Student: The target is an antibiotic biosynthesis monooxygenase family protein: MTQSESHVFRVDKFAVPDEARDEFLRQLLSKEDTIRAQPGFVQTFVLEQSSGPGEFNFVTIVEWENQDDFENARETIGALHERRNFDPQELFSRLGIEADIATYTQIDE

The starting nanobody is: EVQLLESGGGEVQPGGSLRLSCAASGFTFSDYAISWYRQAPGKQREWVSTITSGGNTRYAESVKGRFTISRDNAKNTLYLQMSSLRAEDTAVYYCARMADPWGDEEGVYRTVWGQGTLVTVKP

Folding the sequences together gives this model.
Amino acid sequence: MTQSESHVFRVDKFAVPDEARDEFLRQLLSKEDTIRAQPGFVQTFVLEQSSGPGEFNFVTIVEWENQDDFENARETIGALHERRNFDPQELFSRLGIEADIATYTQIDE
Amino acid sequence: EVQLLESGGGEVQPGGSLRLSCAASGFTFSDYAISWYRQAPGKQREWVSTITSGGNTRYAESVKGRFTISRDNAKNTLYLQMSSLRAEDTAVYYCARMADPWGDEEGVYRTVWGQGTLVTVKP
């Protein structure tokens, strides 16, 4: 009923060069257990392009119960990266990975 | 608006030196890793070097020992000092701020590229 309780879908689209695929996937999947354990986590999809001329060959979708739970999860992942001295921008730069990232809400009417 | 603007390109003899600059605006420069890329005619764009927000540096193997990346956070400026230049270093050089999926601001959700500056090492 209220808009503040609508589920939030974080959709990350990646253009990943062929030679970067394995390292990209290793890094992406290494965080999956932490993401799944966060308050408000609903489900996740990790998708690889199977056909078509689209420029993004990987898409991840994570559904959260609300915006606050998503923001808290983002802070938790950021702290994990800092603790492990992992810099996503450095990784994406070295591997040539481009991204297009946004949050979405579902249209129900 | 997030913008990156490269300068300092030009013609140089083999073995020579050149310093590139990248002026950043529209974001808190000190919070982000910034990188140099290059693209030679007919080639794919390739990564050259990155400096993190904390000042840590990484280099492509082909430029290690010859190129030095640095930043001046007070001036919102990224630098690439190039020395011992070779013909294969001829390229358009770009600075870039790559996306960060876990960043706090909308501006980090998309890669930002500069327009590039041409470096030509004469044969």

Tutor: Every structure and effect on binding here is a computer prediction, not a measurement.

Student: The first round makes Y32R, R58K, A99I and D104A in the binder. Y32 rests against target Q89, and R58 forms a salt bridge with target E90 near the like-charged R94. The other two make only glancing contact. What happens?

Tutor: The variant ranks far lower, with no reliable pose to show which mutation matters.

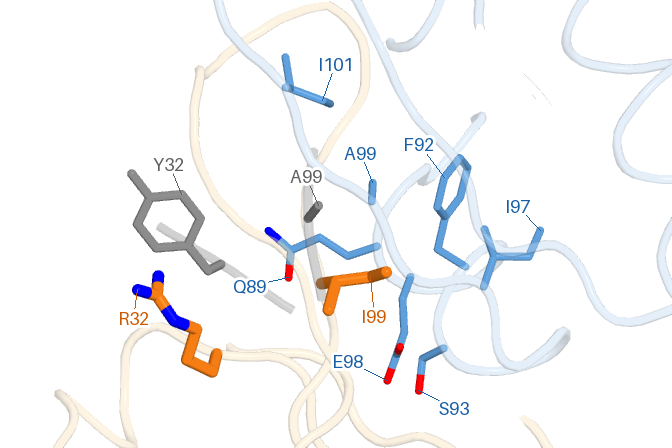
Binder A99I and Y32R near target Q89, F92 and I101, with old side chains gray, new ones orange and target residues blue. Throughout, dashed lines are the polar contacts of just the one model drawn; the description keeps to bonds found in a majority of the models.

Student: What about D104G, Y109F, R110L and T111S? Y109 hydrogen-bonds to target R74 and lies against target I101, pairing backbones with it. R110 makes a salt bridge with target D100, while D104 and T111 skim the surface.

Tutor: A much weaker binder is expected. The pose is uncertain, but losing the tyrosine hydroxyl and arginine's charge may cost polar contacts.

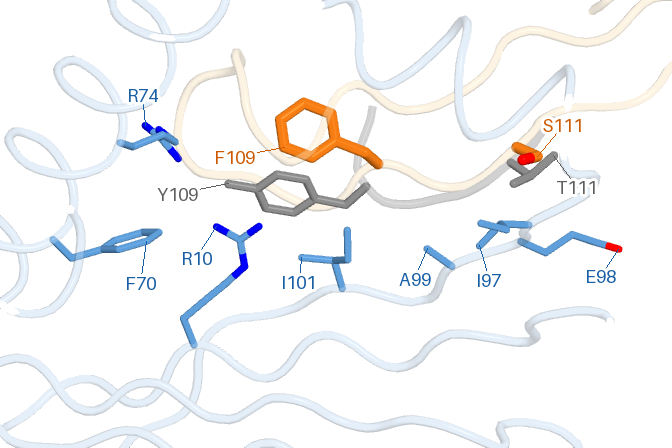
Binder Y109F and T111S, overlaid on the earlier pose, near target R74, E98 and I101.

Student: Next come S35L, R58K, P101D and Y109Q. S35 hydrogen-bonds to target S93. P101 sits against target F92 and I101, its backbone bonding to target R10.

Tutor: This ranks far lower and has no dependable pose. Aspartate plausibly suits those hydrophobic neighbors poorly.

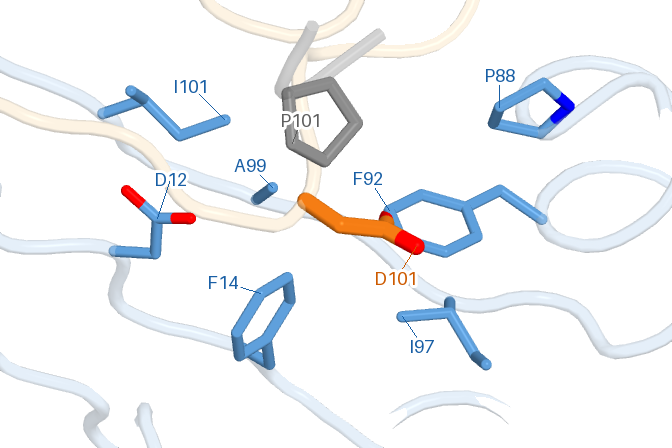
Binder P101D, overlaid on the earlier pose, near target D12, F14 and F92.

Student: And R58V, D104Y and Y109D, replacing side chains that meet target E90, R74 and I101?

Tutor: Predicted binding is much weaker, without a clear pose. The loss of a salt bridge and an aromatic ring could both contribute.

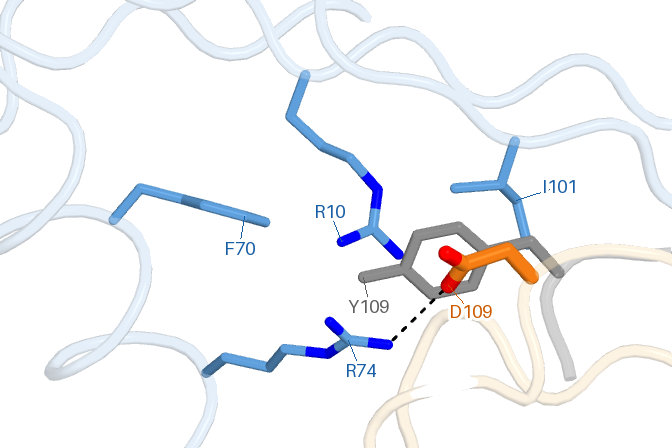
Binder Y109D near target R10, F70, R74 and I101.

Student: How do A99G, G103L, D104Y and Y109L fare? Apart from Y109, these residues only graze the target, G103 and D104 at its R74.

Tutor: They rank far below the start. No pose is firm enough to explain why.

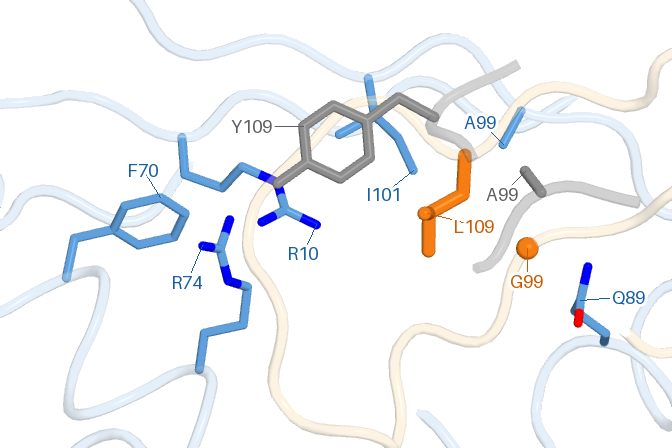
Binder Y109L and A99G, overlaid on the earlier pose, near target R74 and I101.

Student: Take A33S, D100S, P101A and Y109A. Binder A33 and D100 both touch target Q89, while P101 and Y109 share target I101.

Tutor: That ranks lower, with its placement unresolved. Trimming several side chains together may remove too much contact surface.

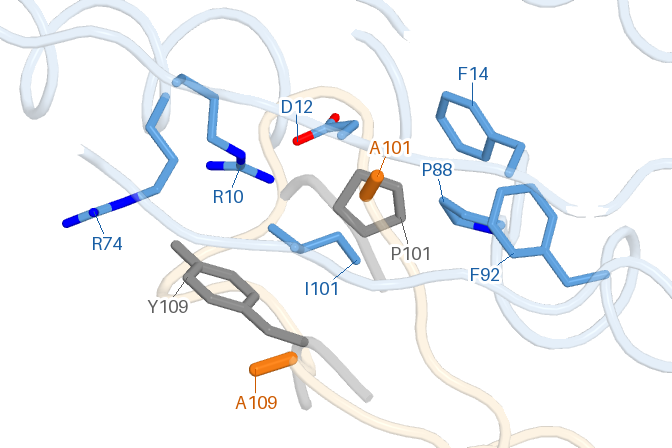
Binder P101A and Y109A near target R10, F92 and I101.

Student: What of S53K, G54N and V108P? None of the old residues keeps a steady contact with the target.

Tutor: This ranks far higher and becomes the current lead. P108 just brushes target I101, and K53 and N54 make no lasting contact. Binder M98 gains target G96 and E98, and binder A99 meets target A99, though hydrogen bonds to target Q89 and S93 disappear. Direct contacts hardly explain the gain. Proline might stiffen the CDR3 loop favorably, but its effect is not isolated.

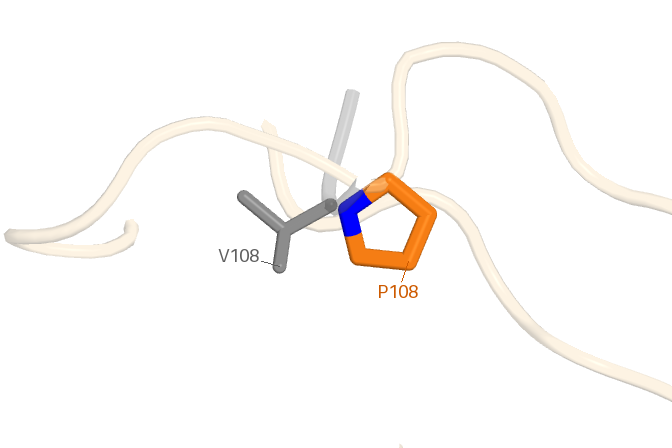
Binder V108P, with no target residue close enough to draw.

Student: That lead now receives S35A, M98Y, A99M and Y109W. Beforehand, S35 grazes target S93, M98 and A99 hold their new contacts, and Y109 lies along target I101.

Tutor: The result ranks lower. Y98 reaches target F92 and S93, M99 meets target I101, and W109 adds target R10 and F70. However, binder W47 and P101 lose contacts, so the extra bulk may unseat other parts of the interface.

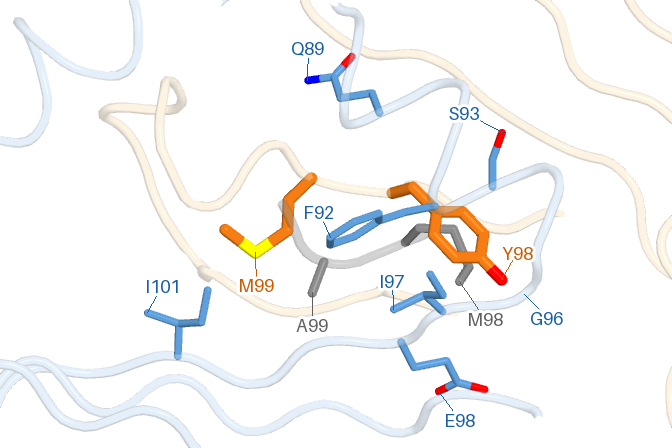
Binder M98Y and A99M near target F92, S93 and I101.

Student: How about R58K, D100S, P108I and Y109L? In the current lead, R58 forms a salt bridge with target D87 and touches E90. Binder D100 and P108 make slight contact, and Y109 holds target I101.

Tutor: Expect a much weaker binder. With no trustworthy pose, a loosened CDR3 is only a guess.

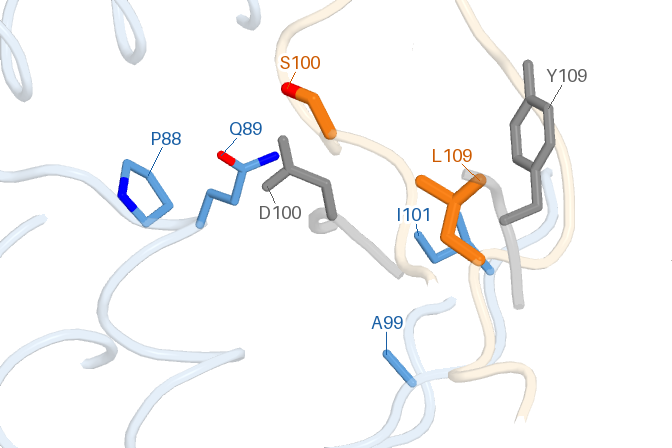
Binder Y109L and D100S, overlaid on the earlier pose, near target P88, Q89 and I101.

Student: And K53S, A99G, P108V and Y109L? K53 has no steady partner, binder A99 touches target A99, and the others adjoin target I101.

Tutor: These rank far lower, leaving the pose undetermined. Reverting K53 and P108 may undo the earlier gain, although the other mutations also appear in an earlier losing variant.

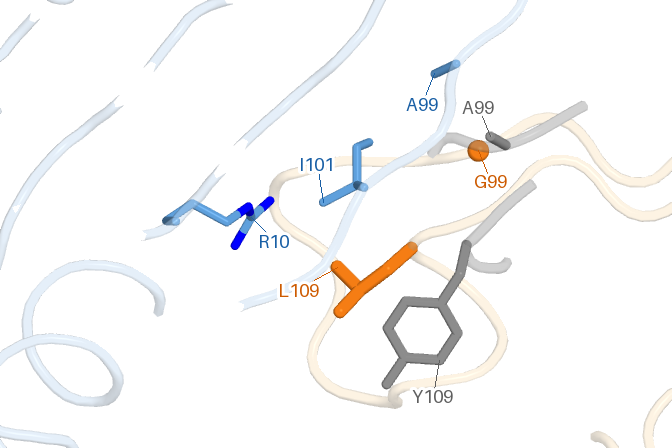
Binder Y109L and A99G near target R10, A99 and I101.

Student: Next are G103Y, D104W and R110E. G103 and D104 skim target R74, and R110 lightly touches target A99 and D100.

Tutor: Binding is predicted to be far weaker, and no pose is convincing. Large rings may crowd the loop, and glutamate may repel target D100.

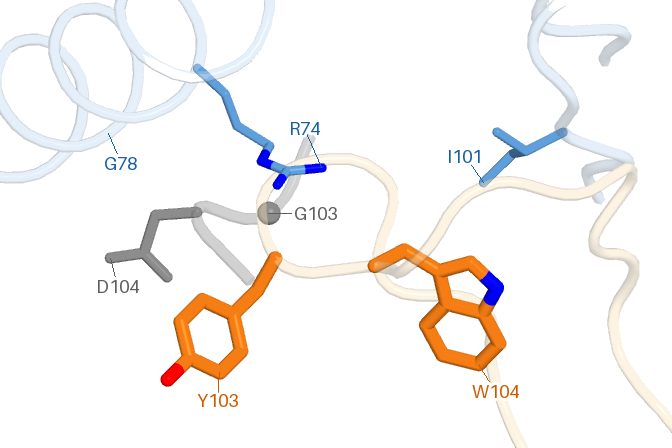
Binder D104W and G103Y, overlaid on the earlier pose, near target R74 and G78.

Student: What about R58Y, M98V, W102I and T111V? W102 nestles among target F14, F24, L28, F86, P88 and F92. R58 pairs with target D87, M98 touches target G96 and E98, and T111 bonds to the backbone of target A99.

Tutor: The design ranks far lower, and its pose shifts. I102 reaches only target H81 and P88. Y58 bonds to target D87, V98 touches target S93, and V111's backbone bonds to target E98. Isoleucine probably cannot fill the aromatic pocket, though the other mutations may contribute.

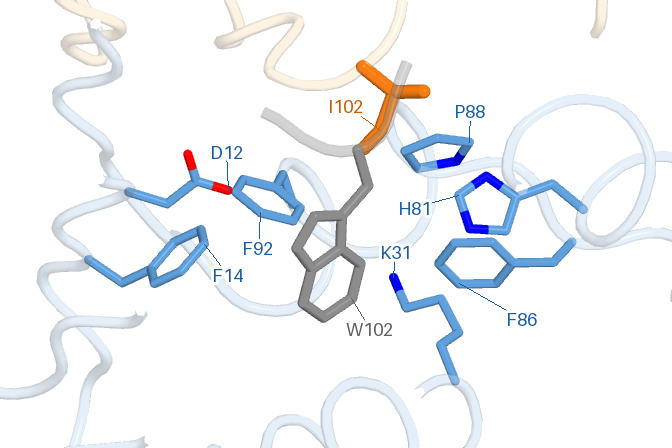
Binder W102I near target F14, H81, F86, P88 and F92.

Student: Then T52Q, M98Y and Y109F? T52 grazes target Q89, M98 rests on target G96 and E98, and Y109 on target I101.

Tutor: A much weaker binder is expected. Lacking a reliable pose, the cause stays open.

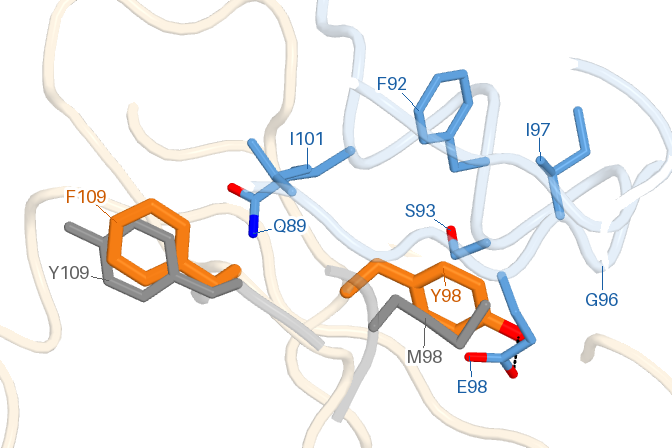
Binder M98Y and Y109F near target F92, E98 and I101.

Student: Consider A33S, R58T, P101A and D104G. A33 touches target Q89, R58 meets target D87 and E90, P101 sits among target D12, F14, F92, A99 and I101, and D104 brushes target R74 and G78.

Tutor: This ranks higher and becomes the current lead. S33 hydrogen-bonds to target D87 and, through its backbone, Q89, while T58 bonds to target E90. A101 keeps most of proline's contacts, and G104 stays peripheral. Binder S35 regains its bond to target S93, while M98 leaves target G96 and E98. Small hydroxyl groups seem to suit this polar patch, but no single mutation can take the credit.

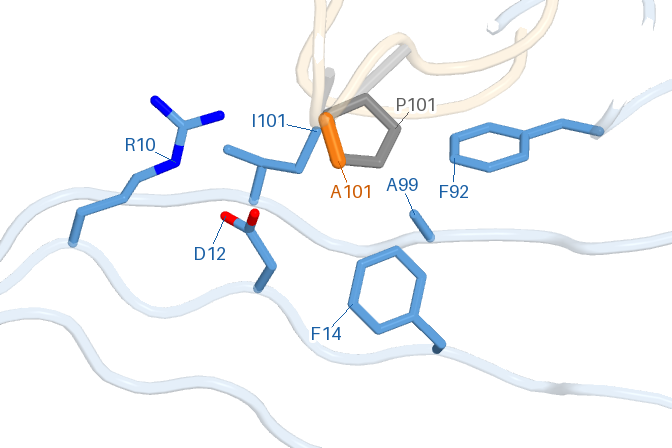
Binder P101A near target R10, D12, F14 and F92.

Student: From there, what do S35Y, M98Y and R110L do? S35 bonds to target S93, M98 now lies against target F92 and S93, and R110 skims target A99 and D100.

Tutor: They rank far lower, with no settled pose. Two tyrosines may overcrowd the space around target S93.

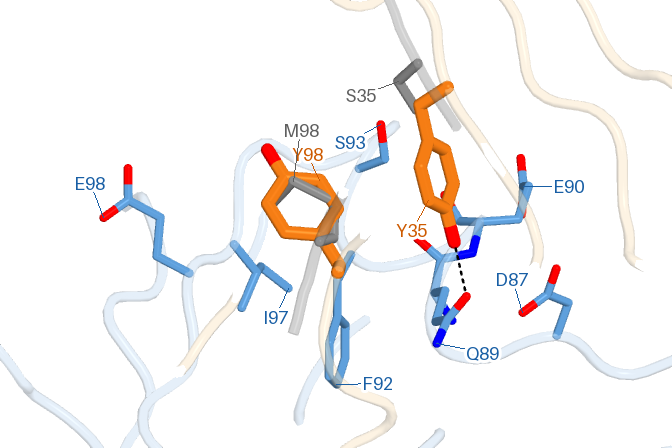
Binder M98Y and S35Y near target Q89, F92 and S93.

Student: And Y32N, D100K, G104V and Y109I? Binder Y32 and D100 touch target Q89, G104 grazes target R74, and Y109 pairs backbones with target I101.

Tutor: The variant ranks lower. N32 bonds to target Q89, K100 still touches it, and V104 engages target R74. But I109 loses the backbone pairing, and A101 loses target R10 and D12, suggesting a poorer hold on the target's strands.

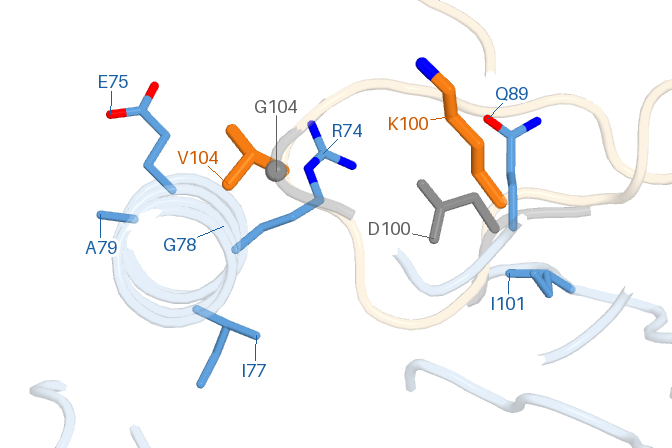
Binder G104V and D100K near target R74, G78 and Q89.

Student: Which design is best overall?

Tutor: The one carrying A33S, S53K, G54N, R58T, P101A, D104G and V108P, which ranks far above the start and has a confidently predicted interface: EVQLLESGGGEVQPGGSLRLSCAASGFTFSDYSISWYRQAPGKQREWVSTITKNGNTTYAESVKGRFTISRDNAKNTLYLQMSSLRAEDTAVYYCARMADAWGGEEGPYRTVWGQGTLVTVKP

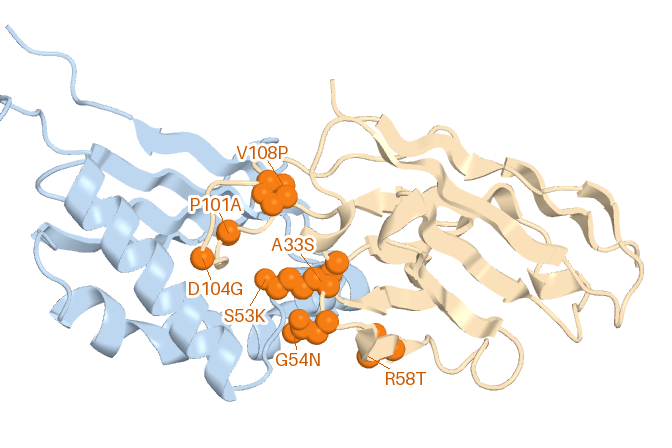
The final complex, with the target pale blue, the binder pale orange and side chains that differ from the start as orange spheres.

Student: What does this target want from a binder?

Tutor: The predictions favor a large aromatic at binder position 102, filling the pocket lined by target F14, F24, F86 and F92. Along the target's strands, they favor a compact, uncharged residue at binder 101 and tyrosine at 109, with backbone bonds to target R10 and I101 respectively.

Against target D87 to R94, they favor small hydroxyl-bearing residues at binder 33, 35 and 58 and flexible methionine at 98, supported by framework Y37 and W47. Binder K53, N54 and P108 are favored as a set, with K53 reaching target E82 in the final model.

They disfavor bulk at binder 35, tyrosine at 98, a smaller residue at 102, and replacing Y109 or R110. Every such variant ranks lower, but always alongside other mutations, so these preferences remain inferences.